The starting design is an 83-residue helical minibinder modelled against a Staphylococcus sigma-70 family RNA polymerase sigma factor, or possibly one domain of it.

Target sequence: MRYDKATVKEFILNYHKTINSSDAYNEDIDIDDFFNVNDQAETHDIDNNIEESIFYNELEAVVERVATEKEHNLFLLLCNGVSFEKAGSIFGVKEARAKQMLNKLLDKLELV

Starting design: DSFAEELIAEMASGKASPEPLDYLKILLAVFGKRYRRLAAQFRRRERRGEASRRDPERLRRLKRILERLMEIYRRIKRELRRQ

Modelled complex:
Amino acid sequence: MRYDKATVKEFILNYHKTINSSDAYNEDIDIDDFFNVNDQAETHDIDNNIEESIFYNELEAVVERVATEKEHNLFLLLCNGVSFEKAGSIFGVKEARAKQMLNKLLDKLELV
Amino acid sequence: DSFAEELIAEMASGKASPEPLDYLKILLAVFGKRYRRLAAQFRRRERRGEASRRDPERLRRLKRILERLMEIYRRIKRELRRQ
């Protein structure tokens, strides 16, 4: 199972575009009622693109196994449309370092 | 949960600004979506008889992170209202 760096990078940076606008980096969820959603019978694993959703789930599982916690969280942020600049701010680092972190993650994924 | 603890420490450093709330809202939305995706995957695997022992552990860990982020969000929100 091989993950080409260029292919995976493009997927990570563009996956948010394939999700419904309601699912990409989205603040419509009422944060104060967040855990009530956990108990509902209907969970919205709402993916309109089944092939990309399958690849995403496989990739995310690998990332969780091989990446540092910061790299894994960066992956999640980028896949949800958070910019490198904003992701960097969340981690307390500059945009350039956030890009370097992604590159290190991509190196790890290529070796899988 | 070292990521959550590091983030908590940075945001709890006594800053009374709206910037940490924006970051917390982003993190809650992203991790909340991940929690829902994992929960749905786990239920589907259970129905197929393919459940993993790691599934409940992953969900518990993510739930703890979300609970801590929500607590900080509510605390900072209260502090900003008092100013």

The binder's second helix supplies most of the interface, running from target S89 and I90, past L76 and N80, to Y56 and N57. The first helix touches target E69, N73 and F91, and the third lies against target I31, F34 and F35. All structures and binding changes described here are calculated by a model, and none is measured. Substitutions are always in the binder, and each variant is made from and compared with the incumbent, the best design so far.

K25Q replaces a second-helix lysine that forms a salt bridge with target E27. The result is a predicted gain, and the variant becomes the incumbent. The glutamine hydrogen-bonds to the backbone of target Y25, while binder D22 gains a salt bridge to target K86 and binder Y35 packs on target F35. A neutral amide may suit this loop better than a long, charged side chain.

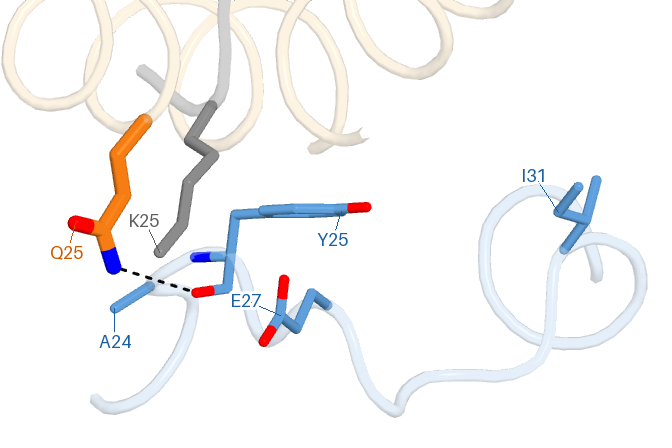
K25Q beside target A24, Y25, E27 and I31, with the old side chain in gray, the new one in orange and the target in blue. Throughout, dashed lines are the polar contacts of just the one model drawn; only those that persist from model to model count as bonds in the text.

K63Y alters a third-helix residue that packs on target F35. Predicted binding is weaker. The tyrosine still meets F35, but binder Y35 no longer does, suggesting that the new ring disturbs the neighboring packing.

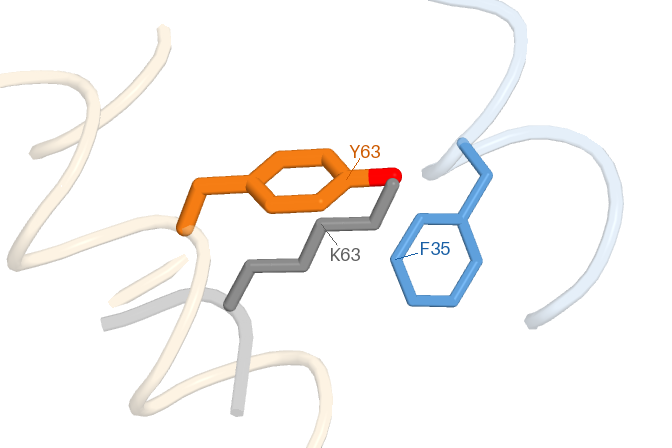
K63Y beside target F35.

K63W puts tryptophan at the same contact with target F35. The predicted loss is large. Tryptophan reaches F35, but binder Y35 and E67 both lose touch with it, so the bigger ring probably crowds the site further.

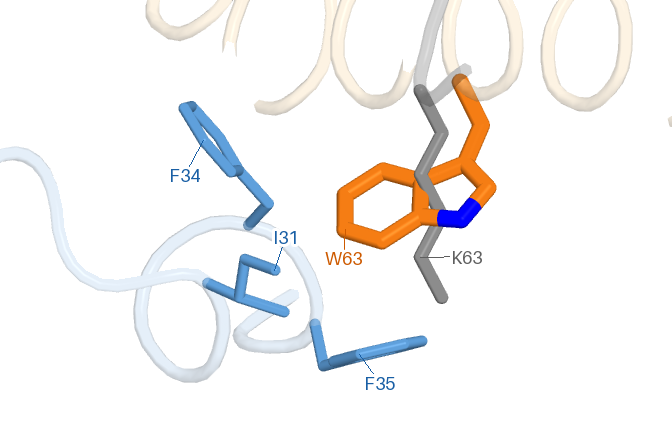
K63W with target I31, F34 and F35.

R37L changes a second-helix arginine that, in the incumbent, packs on and hydrogen-bonds to target Y56. This is predicted to diminish binding sharply. Leucine finds no stable partner, and distant contacts from binder S2 and F3 to target E69 also disappear. The site seems to need arginine's reach and hydrogen-bond donors.

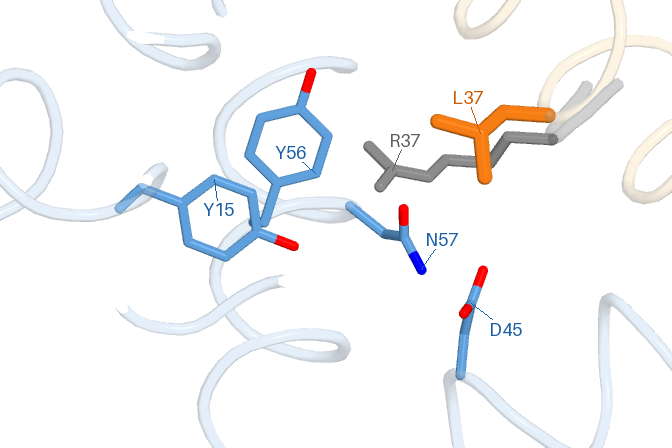
R37L with target Y15, D45, Y56 and N57.

R37I+R43P replaces that partner of target Y56 along with an arginine that packs on target V37. By the model, the variant is far less likely to bind, and its placement is uncertain. Isoleucine lacks arginine's polar tip and proline tends to break helices, so either could be responsible.

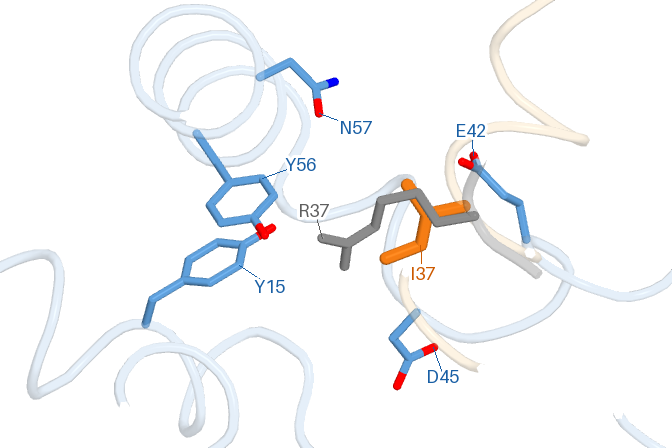
R37I with target Y15, E42, Y56 and N57.

L27V shortens a second-helix side chain resting on target I90. The predicted effect is negative. Valine keeps that contact and binder E6 gains a salt bridge to target K70, but binder Q41 loses its hydrogen bond to target N57. Valine may fill the space less well, and it is less favorable in helices.

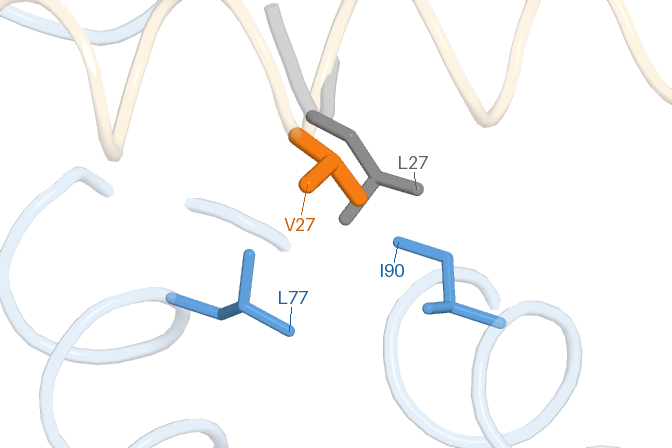
L27V with target L77 and I90.

Y23T+Q25Y+K63F changes the tyrosine lying on target K86, S89 and I90, the glutamine bonded to the backbone of target Y25, and the lysine on target F35. A large predicted loss follows, with no reliable binding geometry. The cause cannot be isolated, though the result agrees with the other aromatics tried at binder position 63.

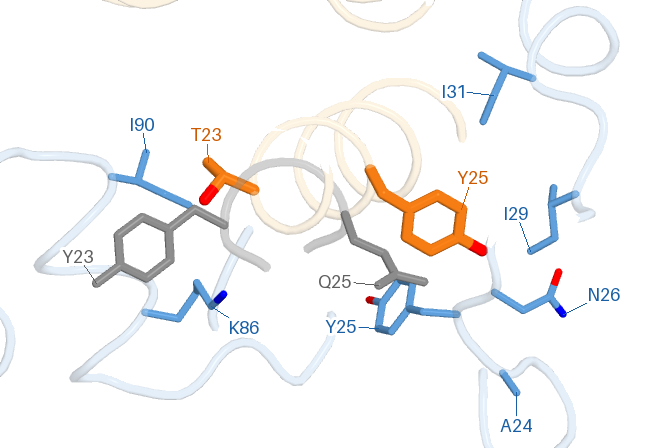
Q25Y and Y23T with target A24, Y25, I31, K86 and I90.

A29D replaces a second-helix alanine that only grazes target D23, A24 and Y25. It is predicted to boost binding and is carried forward. The aspartate packs on target A24 and hydrogen-bonds to the backbone of target Y25, while binder R74 gains bonds to the backbone of target E27 and I29. A short polar side chain probably helps hold this loop.

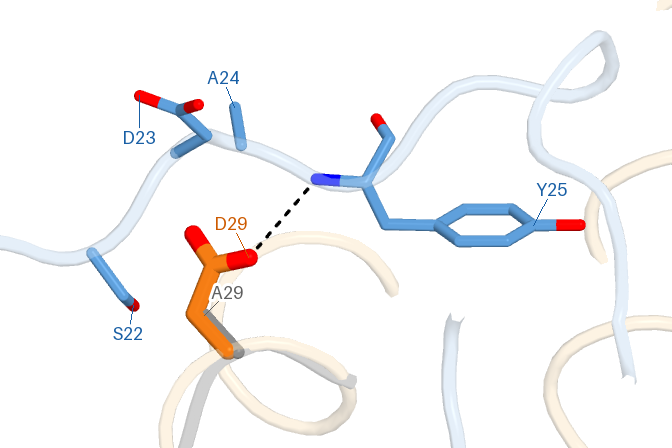
A29D with target S22, D23, A24 and Y25.

L7E+R43M+K77L alters a leucine with slight contact to target I90, an arginine that packs on target V37 and bonds to its backbone, and a lysine against target E27. Predicted binding is essentially unchanged, so the incumbent stays. The methionine trades the hydrogen bond for packing along target V37, N38 and D39, the leucine still meets E27, and the glutamate remains peripheral. These positions may be tolerant, or their effects may cancel.

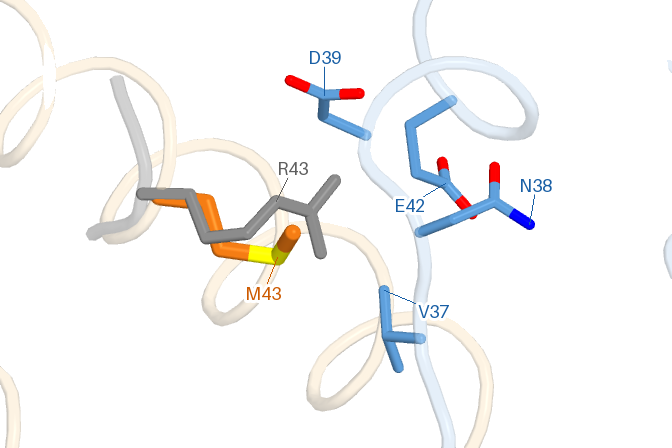
R43M with target V37, N38, D39 and E42.

In R37H+A40K+R58H, binder R37 gives way from a site where it now bonds to target Y15 and N57 and packs on Y56. The other two residues pack on target E42 and pair with target E64, respectively. Predicted binding is much weaker, and the model cannot place the binder with confidence. Histidine is shorter than arginine and mostly neutral, a plausible problem at both positions, but the three effects are not separable.

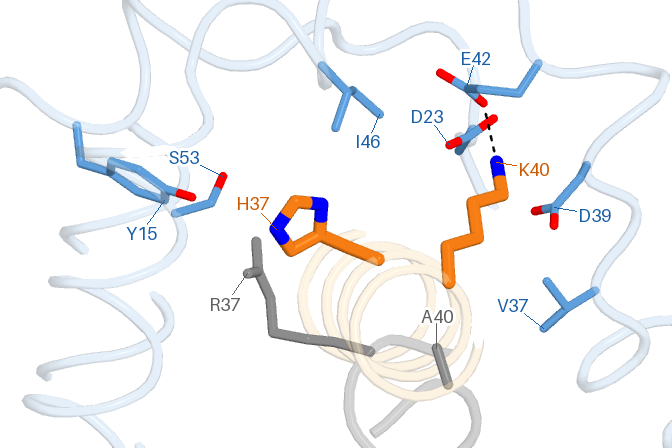
R37H and A40K with target Y15, V37, D39, E42 and I46.

E10R reverses the charge of a first-helix residue with no lasting target contact. The predicted effect is neutral, and the variant is set aside. The arginine bonds to the backbone of target S89 and I90, but binder Q41 loses its bond to target N57, perhaps offsetting any benefit.

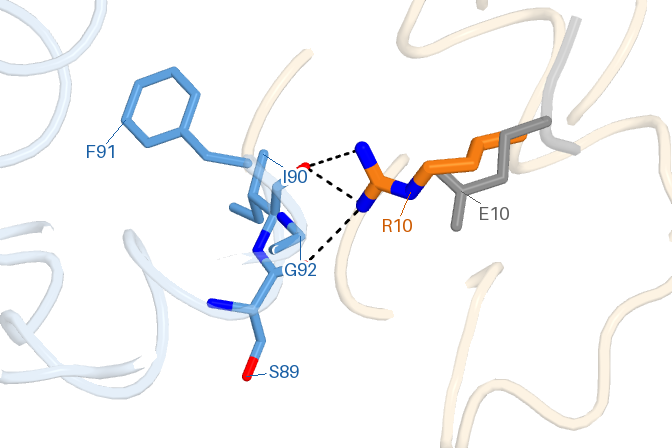
E10R with target S89, I90, F91 and G92.

R36I replaces a second-helix arginine that brushes target S22, F34 and V37. The variant is about as likely to bind, by the model, and is not kept. Isoleucine packs on target F34, N38, H44 and I46, yet hydrogen bonds from binder K33 to target N80 and from binder R37 to target N57 are lost. The added packing apparently just balances the polar rearrangement.

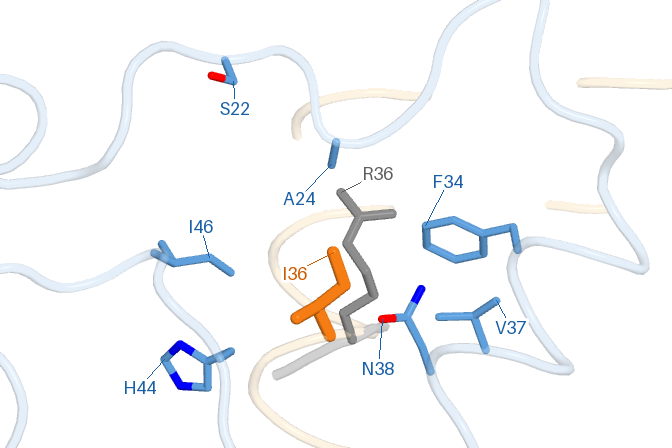
R36I with target F34, V37, N38, H44 and I46.

Y23V+D29W+E67D changes residues that touch, in turn, target K86, S89 and I90, target A24 and Y25, and target F35. This gives a predicted loss, and the binder shifts on the target. Valine retains only I90, the new aspartate has no steady partner, and tryptophan spreads over target D23, A24, Y25, F34 and N80. Both binder hydrogen bonds from positions 25 and 29 to the Y25 backbone vanish, so the broader packing may not repay what is lost.

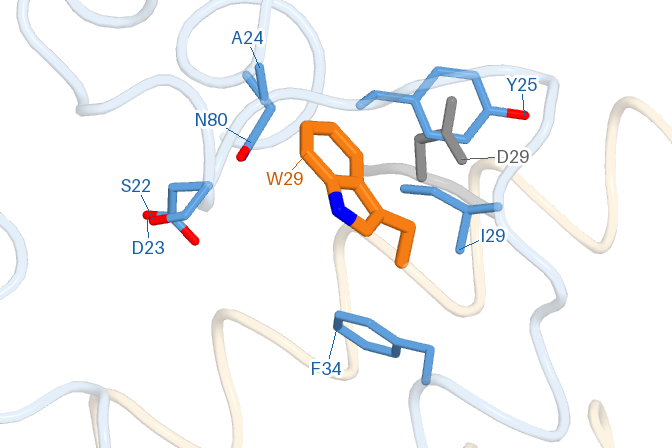
D29W with target D23, A24, Y25, F34 and N80.

K33R lengthens a second-helix side chain that hydrogen-bonds to target N80. There is no clear predicted change, and the incumbent stands. Arginine keeps that bond and adds packing on target I19, a bond to the N20 backbone and a salt bridge to D23, while binder F31 leaves target N73. The contacts do not readily explain the lack of benefit.

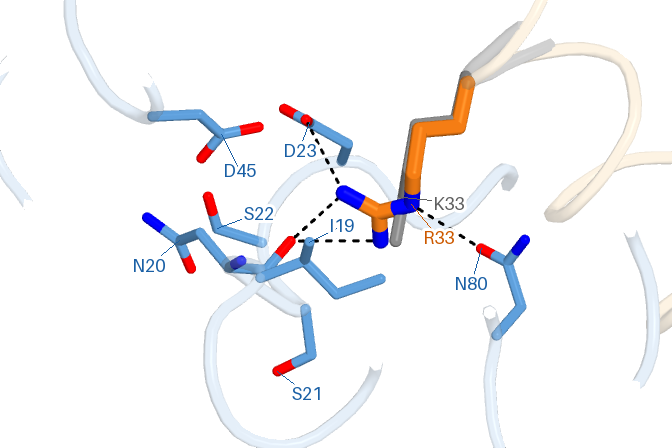
K33R with target I19, N20, D23 and N80.

V30I+R34F+E67N alters a valine seated on target L76, L77 and N80, an arginine that pairs with target E60 and E64 and packs on L76, and a glutamate on target F35. The predicted effect is strongly negative, and no dependable arrangement emerges. Removing the charge opposite two glutamates is a likely contributor, though it is not tested alone.

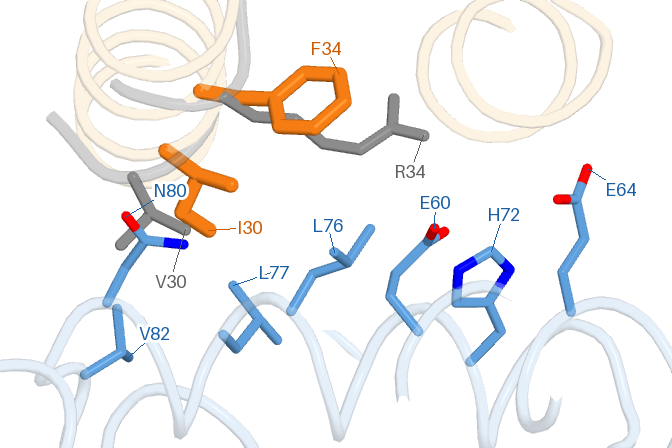
V30I and R34F with target E60, E64, L76, L77 and N80.

E10R+L28I combines the earlier charge reversal, at a position without a firm contact, with a change to a second-helix leucine on target Y25. Predicted binding is stronger, and both substitutions enter the incumbent. The arginine bonds to the backbone of target I90, and the isoleucine packs on target F34 as well as Y25. Since E10R alone is neutral, the benefit probably comes from isoleucine's fit against the two rings, or from the pair together.

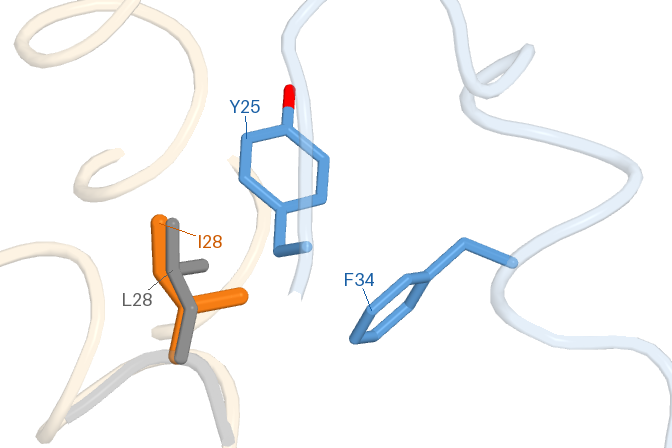
L28I with target Y25 and F34.

A4L+F31H+M70I replaces one residue in each helix: an alanine just reaching target E69, a phenylalanine on target N73 and L76, and a methionine on target Y25, F34 and F35. The model finds this variant more likely to bind, and all three are retained. Leucine packs on target N73, histidine hydrogen-bonds to it, and isoleucine sits against target Y25, I31 and F34. A polar partner for the asparagine and snugger nonpolar packing are both plausible reasons, but no single substitution can be credited.

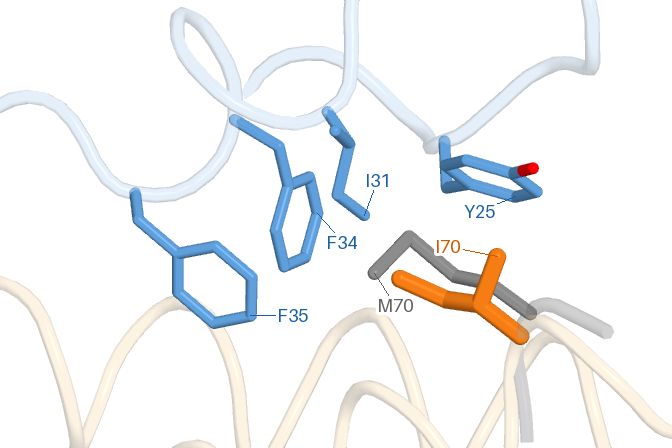
M70I with target Y25, I31, F34 and F35.

R44A+K63L+R81K changes an arginine at the fringe of target I46, the lysine on target F35, and an arginine salt-bridged to target E27. It is predicted to diminish binding. Leucine still packs on F35, but the alanine and the new lysine hold no contacts, and binder Q25, I28 and D29 lose interactions with target A24 and Y25. Losing the E27 bridge may loosen that loop, although the other substitutions could contribute.

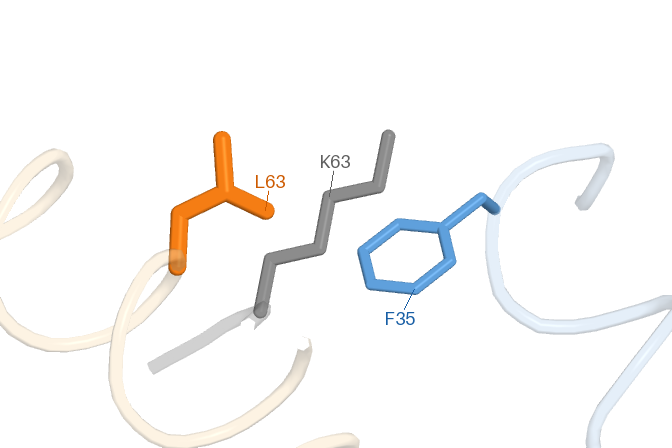
K63L beside target F35.

The best design overall carries A4L+E10R+K25Q+L28I+A29D+F31H+M70I. It shows a large predicted gain over the start, and its modelled interface is confident.

Final design: DSFLEELIARMASGKASPEPLDYLQILIDVHGKRYRRLAAQFRRRERRGEASRRDPERLRRLKRILERLIEIYRRIKRELRRQ

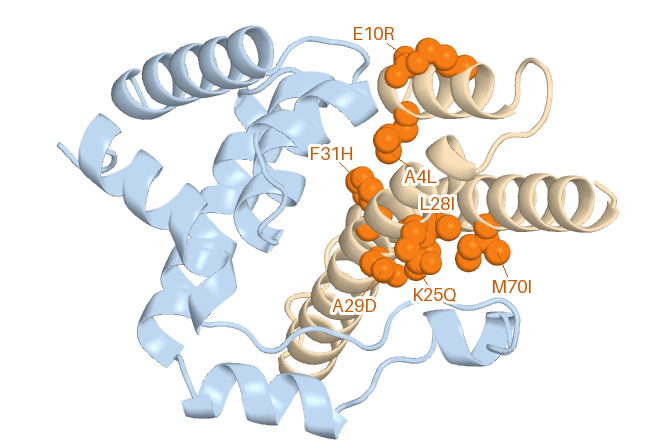
The whole final complex, with the target in pale blue, the binder in pale orange and the side chains that differ from the start as orange spheres.

The predictions favor a binder whose second helix combines long basic side chains with close nonpolar packing. Arginine at binder position 37, facing target Y15, Y56 and N57, has the most direct support, since every variant replacing it brings a large predicted loss. Binder R34 and R58 opposite target E60 and E64, and R81 opposite target E27, also look worth keeping, though they are changed only in combinations. The target loop around Y25 favors modest polar side chains that bond to its backbone, as binder Q25 and D29 do. Nonpolar contact comes from binder Y23 and L27 on target I90, V30 on target L76, and I28 and I70 on target Y25 and F34, while binder L4 and H31 share target N73.

The predictions argue against aromatic rings at binder position 63, where lysine does best, and against shortening binder L27 to valine. They also caution against bulk for its own sake, since the extra contacts made by K33R or R36I bring no predicted gain.